Q: The target is osmotically inducible protein C, with this sequence: MSIIANATVQTLPEPWKGEVSSGTHQFLTDKPEAFGGHDTGPAPYDFLTASLASCTMITLRMYAKHKEIDLGDFSVEVDFHTNREQQERIERRVIFQQPVSQDLQEKLLNVCSKTPVTKTLLRSLDIHTMIL

The starting design is a 93-residue minibinder: GLFTKQEVKEELRLLQGLQQYAYFYIGIAEDDEDDLEQAASILRAAKNFHAAAGSLYTHVHRNHRHQTRRYFRERRIRLNRVRDAAAALERAL

This is the structural model for those sequences.
């Protein structure tokens, strides 16, 4: 097995604040003020939804470049839904600034279903934990 | 000469990015019906590129503390495979 991506989080003196390193980037994680944090960075599920949204945007751009299609500007919205029974559902929307033909929409939907983060989220993962 | 700790870290990060790049093209080509032959060619090349980048990653990650002649020979073999696989993916695109 090889490592495809990594992240670390180092605790800080504030109770819910951490310093995150991933790739060459550093940023904070925290809780919202309503939950006792200071809202100085994304909460964990913010990273999850942002990961899917960014992966979708990048994959669509790579697809468009490969097909020599001009998608124009667009955005990707991702909502992570739960209920009292702890059922979970993700809703993803791709919103274009210009019309996209029905034929192209079908192809883009297929590409969305195959993005790397989509495929990872759709399968079970083996998570192994050690304390050192 | 030998690779420093920082140079190894940069190489491992690059190889992580190459594996991710391959994953994007696997996703783009899988079930693409526009040109079945091209899609199959891209898919084969991207899977091979992913495997080559992963193999070089594993070699460097496991062995970089002992940079012998064998280390550099095994690294060079894997690096050449990565370069060949990248060229094959580019030709398929």
């Amino acid at each position: 097995m090889s490592i495809i991506a990594n992240a670390t989080v180092q605790t800080l003196p504030e109770p819910w604040k951490g310093e995150v390193s991933s790739g060459t980037h550093q940023f904070l994680t925290d809780k919202p003020e309503a939950f006792g944090g200071h809202d100085t960075g994304p909460a964990p599920y913010d990273f999850l939804t942002a990961s899917l949204a960014s992966c979708t945007m990048i994959t669509l751009r790579m697809y468009a470049k490969h097909k020599e299609i001009d998608l124009g500007d667009f955005s990707v919205e991702v909502d992570f839904h739960t209920n009292r029974e702890q059922q979970e559902r993700i809703e993803r929307r791709v919103i274009f600034q210009q019309p996209v033909s029905q034929d192209l929409q079908e192809k883009l939907l297929n590409v969305c279903s195959k993005t790397p983060v989509t495929k990872t989220l759709l399968r079970s993962l083996d998570i192994h934990t050690m304390i050192l | 000469g030998l690779f420093t700790k920082q140079e190894v870290k940069e190489e491992l990060r690059l190889l992580q990015g190459l594996q991710q790049y391959a994953y994007f093209y696997i996703g783009i080509a899988e079930d693409d019906e526009d040109d079945l032959e091209q899609a199959a060619s891209i898919l084969r090349a991207a899977k091979n590129f992913h495997a080559a980048a992963g193999s070089l990653y594993t070699h460097v990650h496991r062995n970089h503390r002992h940079q012998t002649r064998r280390y550099f020979r095994e690294r060079r073999i894997r690096l050449n495979r990565v370069r060949d696989a990248a060229a094959a993916l580019e030709r398929a695109l």

Where does it sit on the target?

A: It spans the target's N-terminal loop at S2 to I4, a largely hydrophobic patch around M62 and P116, and lysines K67, K107, K114 and K119. The binder's first helix supplies most contacts. All structures and binding effects here come from a model that predicts and assesses interfaces, not from measurement.

Q: What does F24→Y do in the binder's first helix?

A: Computed binding goes up, and this candidate becomes the parent, the design that later substitutions build on. Tyrosine keeps phenylalanine's packing against target I58, T59, M62 and P116 but leaves C55. Binder Q16 also gains a hydrogen bond to target N6, while binder D31 loses packing on target K114, so the benefit may be indirect.

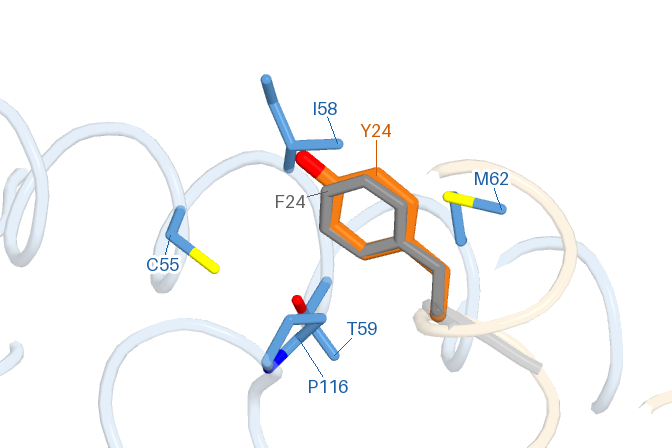
F24→Y, with the old side chain gray, the new one orange, and target C55, I58, T59, M62 and P116 blue. Each close-up shows one of several predicted models, with close polar atoms joined by dashes; the text goes by what most predictions agree on, which may be fewer bonds.

Q: And Y23→M, next door?

A: It comes out ahead in the prediction and is kept. Methionine touches target I4 and P116 as tyrosine does, and binder Q20 stops packing on that same I4. A flexible nonpolar chain may fit this space better than a rigid ring.

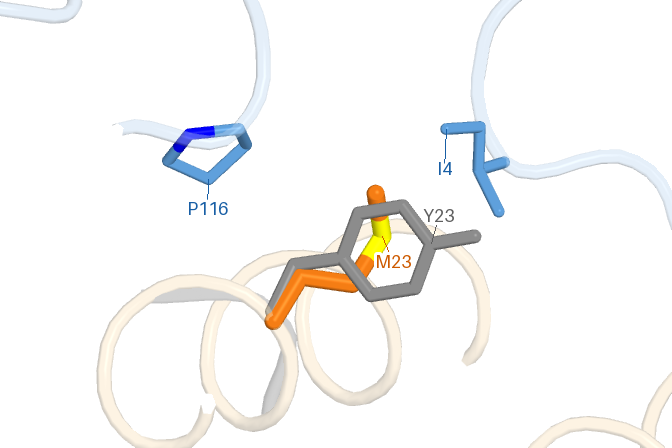
Y23→M beside target I4 and P116.

Q: What about H61→R in the second helix?

A: Computed binding is about level, so the parent stays. Histidine only grazes target I3; arginine rests against it, without evident benefit.

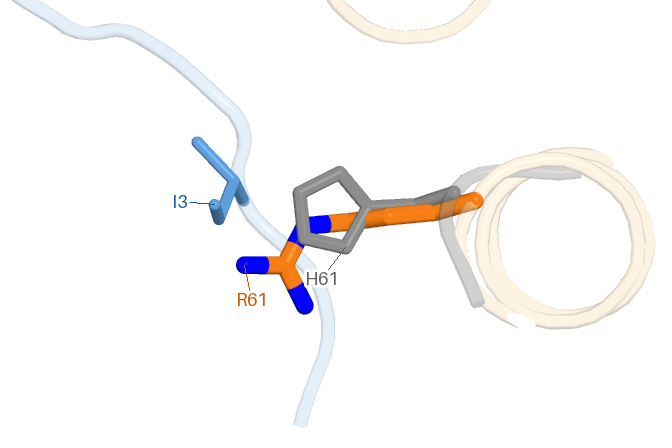
H61→R near target I3.

Q: How do Q19→I and D31→Y fare together?

A: The candidate falls far behind in the prediction, with no reliable placement on the target. In the parent's first helix, Q19 hydrogen-bonds to target S2 and the backbone of I3, and D31 forms a salt bridge with target K114. Isoleucine cannot make those hydrogen bonds, and tyrosine is bulky and uncharged, but their effects cannot be separated here.

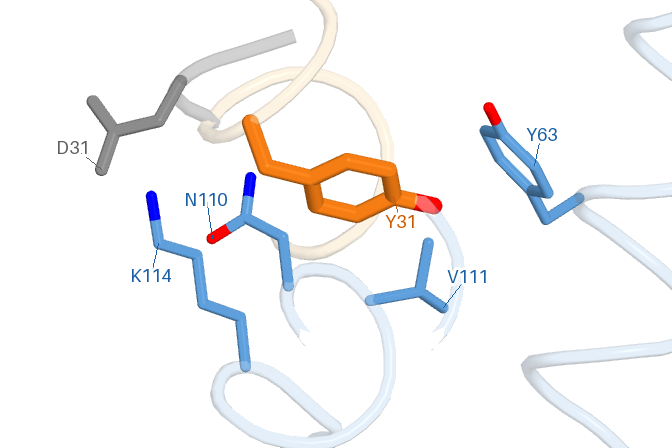
D31→Y with target Y63, N110, V111 and K114.

Q: What happens with G54→K?

A: The prediction hardly moves, and glycine stays. This second-helix position goes from brushing target S2 to packing against M1. The very end of a chain is often mobile, which may make it a poor anchor.

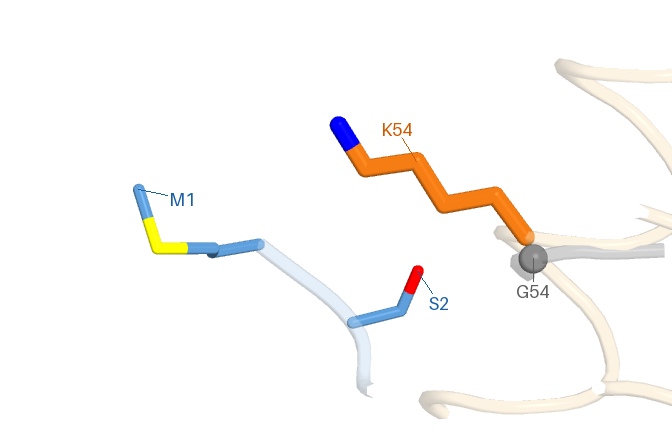
G54→K near target M1 and S2.

Q: And I42→G, also in the second helix?

A: Computed binding goes down sharply. Isoleucine only skims target H66, and glycine has no stable contact. Elsewhere, binder R13 and I28 lose target G23 and T59, respectively, while binder Y24 gains target C55. These scattered shifts suggest that I42 supports the binder's own shape.

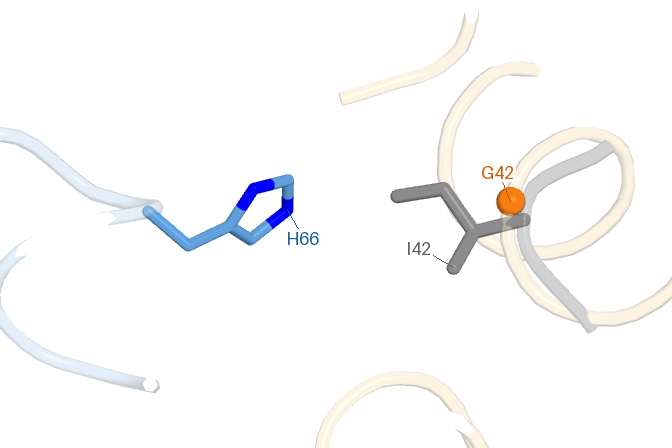
I42→G near target H66.

Q: What does I42→F do there?

A: It comes out far behind in the prediction. The model finds no convincing bound arrangement, so there are no new contacts to compare. Isoleucine's faint touch on target H66 does not explain so large a loss; the ring may simply not fit.

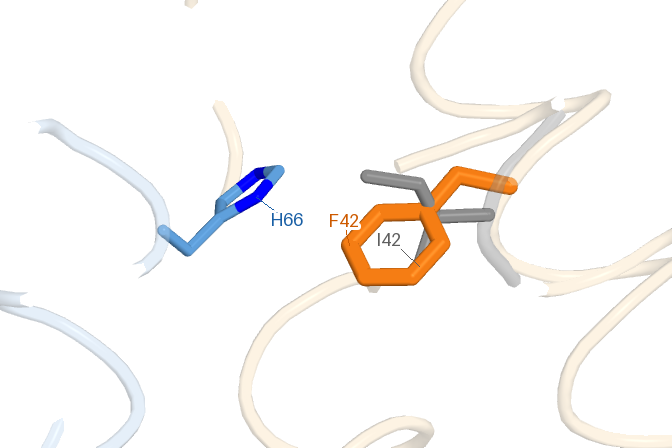
I42→F with target H66.

Q: How about E30→H in the first helix?

A: Computed binding goes far down. Glutamate's salt bridge with target K119 gives way to histidine packing on Y63. Binder D34 also loses target K67 and binder I28 loses target T59, while binder Y24 picks up target C55. The negative charge plausibly helps hold the helix in position.

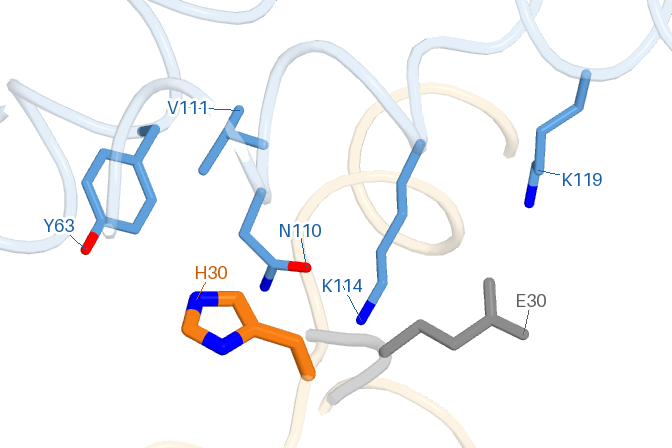
E30→H with target Y63, N110, V111, K114 and K119.

Q: And L93→F, at the binder's C-terminus?

A: The prediction puts it far behind the parent. Both side chains lie against target H66, so the contacts leave the loss unexplained.

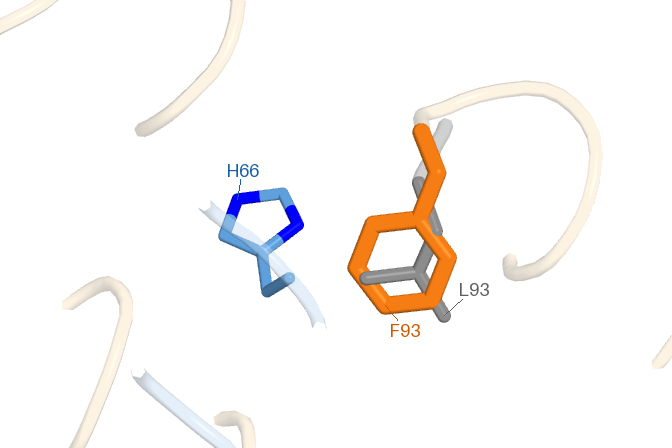
L93→F beside target H66.

Q: What comes of I42→S?

A: Computed binding drops steeply, and no dependable complex emerges. Serine is small and polar, unlike the isoleucine at the fringe of target H66. With glycine and phenylalanine also far behind, the position seems to need a hydrophobic side chain of about isoleucine's size and shape.

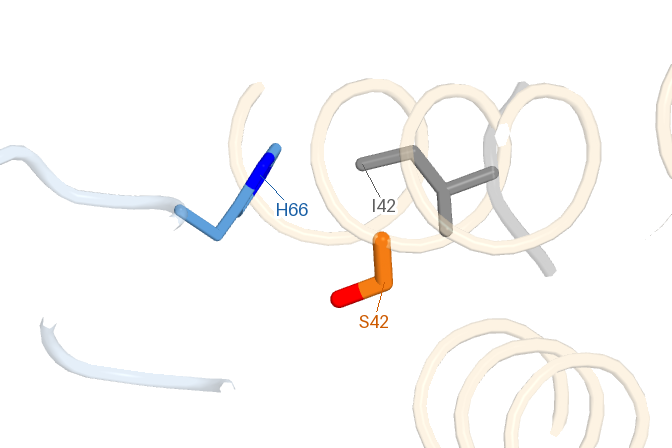
I42→S near target H66.

Q: What about Q16→M in the first helix?

A: It ties roughly with the parent in the prediction and is not kept. Methionine retains target I3 and I4 and adds A5, while binder R13 loses target G23. The changes may offset each other.

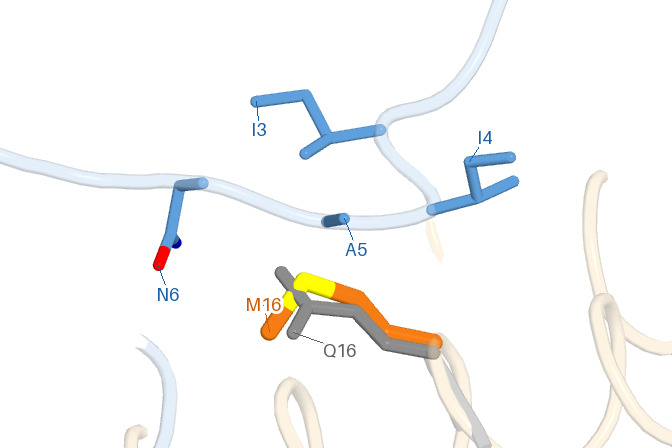
Q16→M with target I3, I4, A5 and N6.

Q: How do D32→Q and D34→Y do, in the loop after that helix?

A: They come out far behind in the prediction, with the binder's placement uncertain. In the parent, both aspartates form salt bridges with target K67, and binder D34 also pairs with target K107. Removing both charges probably costs that attraction, though neither substitution can be blamed alone.

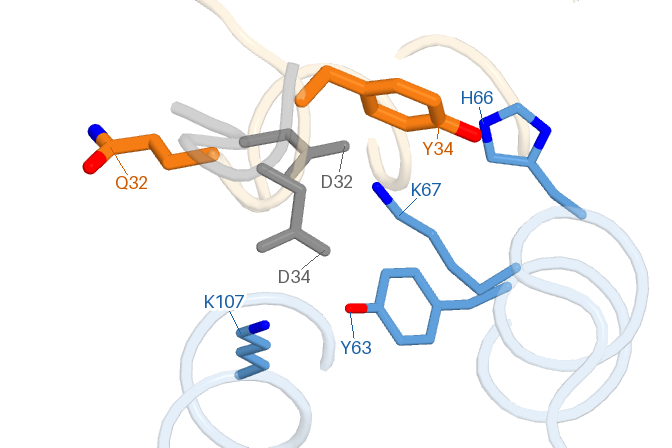
D32→Q and D34→Y laid onto the parent's pose, with target Y63, H66, K67 and K107.

Q: And H61→W?

A: Computed binding is essentially unchanged, so histidine stays. Tryptophan, like histidine, only grazes target I3. Given arginine's similar result, this position appears to contribute little.

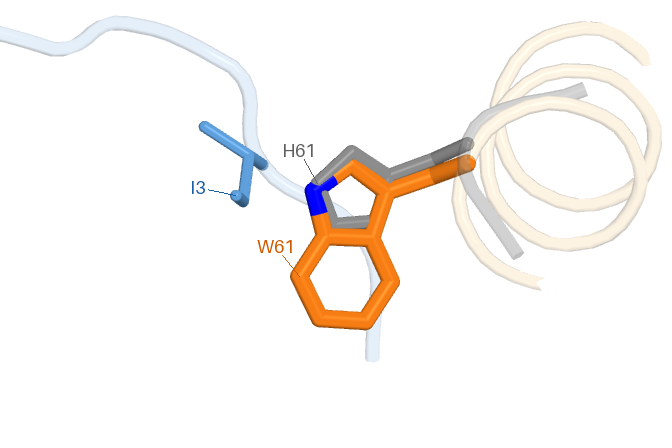
H61→W near target I3.

Q: What does D31→A do?

A: Computed binding goes up, making this the new parent. Aspartate's salt bridge with target K114 disappears, but alanine nestles against N110, V111 and K114, and its backbone hydrogen-bonds to N110. Binder D34 also lets go of target K67. A small side chain may let the helix approach closely enough to outweigh the lost charge pairs.

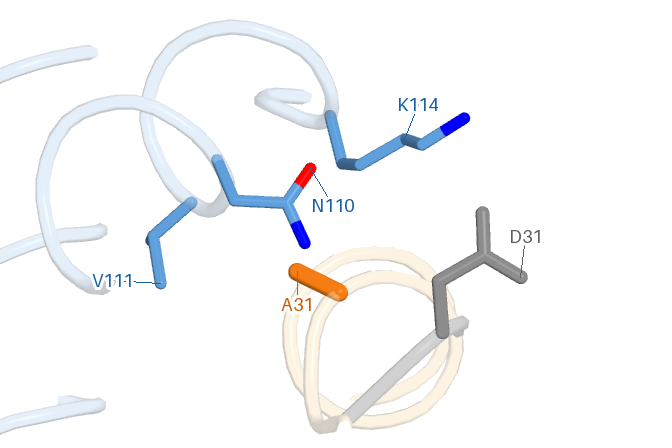
D31→A with target N110, V111 and K114.

Q: How does I26→W fare in the first helix?

A: It is about even in the prediction and is not carried forward. Isoleucine scarcely reaches target K119, and tryptophan makes no lasting contact, so the added bulk apparently goes unused.

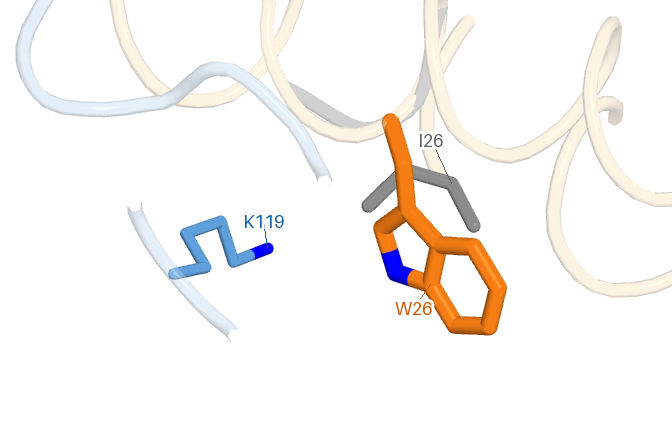
I26→W near target K119.

Q: And D32→Y on its own?

A: Computed binding goes down heavily, and the model cannot settle on a bound position. In this parent, D32 provides the remaining salt bridge to target K67. Losing the charge, adding a large ring to the loop, or both could be responsible.

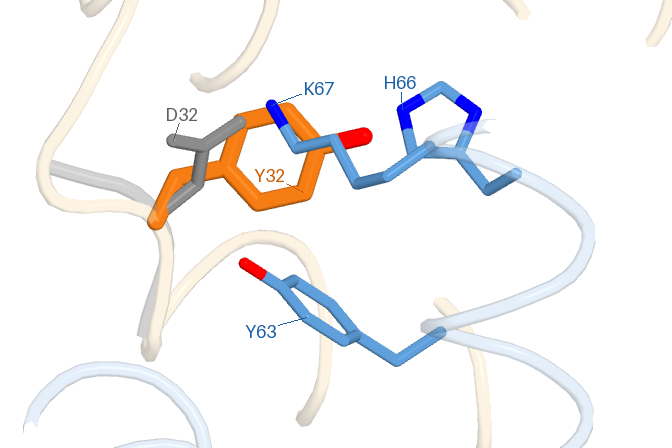
D32→Y laid onto the parent's pose, with target Y63, H66 and K67.

Q: What about Y24→I together with Y25→W?

A: The pair comes out ahead in the prediction, and both are kept. Isoleucine holds on to target T59, M62 and P116 but gives up I58. Tryptophan keeps target M62 and extends to H66, which binder L93 no longer packs against. Redistributing bulk along the helix may suit this patch, but neither substitution can take sole credit.

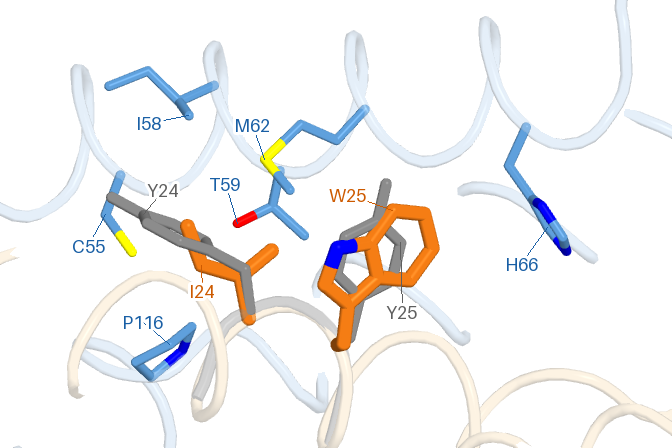
Y24→I and Y25→W with target C55, I58, T59, M62, H66 and P116.

Q: What happens with R13→I, earlier in that helix?

A: Computed binding holds steady, and the parent stays. Arginine touches target G23, while isoleucine touches both G23 and T24. Neither the charge nor the extra contact seems to matter much.

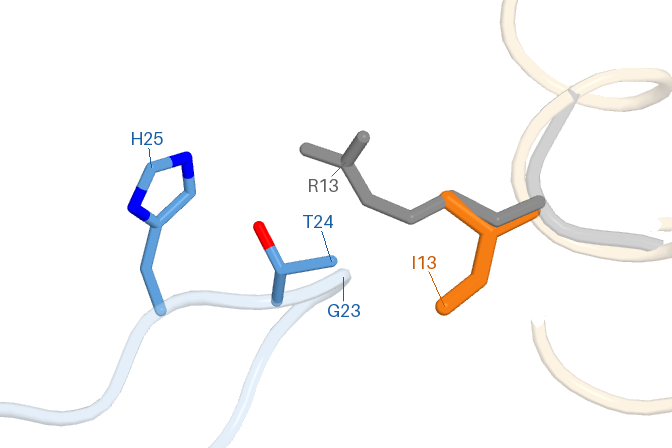
R13→I with target G23, T24 and H25.

Q: And Q19→R?

A: This candidate comes out behind in the prediction. Arginine keeps a hydrogen bond to target S2 and packing on I4, but its backbone partner switches from I3 to S2. Both it and binder Y57 gain packing on target S2. Glutamine's shorter, neutral amide probably matches this stretch of backbone better.

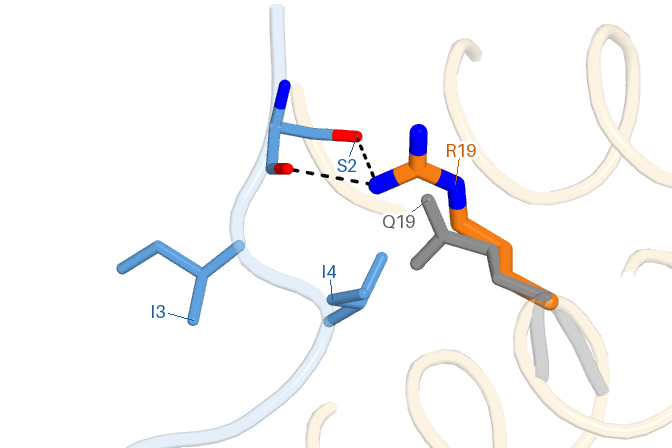
Q19→R with target S2, I3 and I4.

Q: Which design is best overall?

A: The one carrying Y23→M, F24→I (by way of tyrosine), Y25→W and D31→A. It comes out far ahead of the start in the prediction, with a confidently modelled interface. Its sequence is: GLFTKQEVKEELRLLQGLQQYAMIWIGIAEADEDDLEQAASILRAAKNFHAAAGSLYTHVHRNHRHQTRRYFRERRIRLNRVRDAAAALERAL

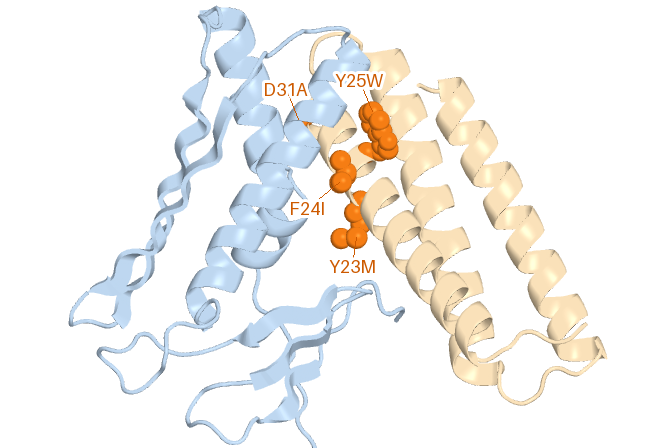
The final complex, with the target pale blue, the binder pale orange, and side chains that differ from the start as orange spheres.

Q: What does this target want from a binder?

A: The predictions favor a hydrophobic helix face, with binder M23, I24, W25 and I28 covering target I4, T59, M62, Y63, H66 and P116. At binder position 31 they favor a small alanine against target N110, V111 and K114. Around that face, they favor glutamine at 19 for the target's N-terminal backbone, and acidic side chains at 30, 32 and probably 34 for target K119, K67 and K107.

They disfavor replacing those polar anchors, changing binder I42 to something tiny, polar or aromatic, and putting phenylalanine at 93. The substitutions at binder positions 13, 16, 26, 54 and 61 leave computed binding about the same, even where they add contacts.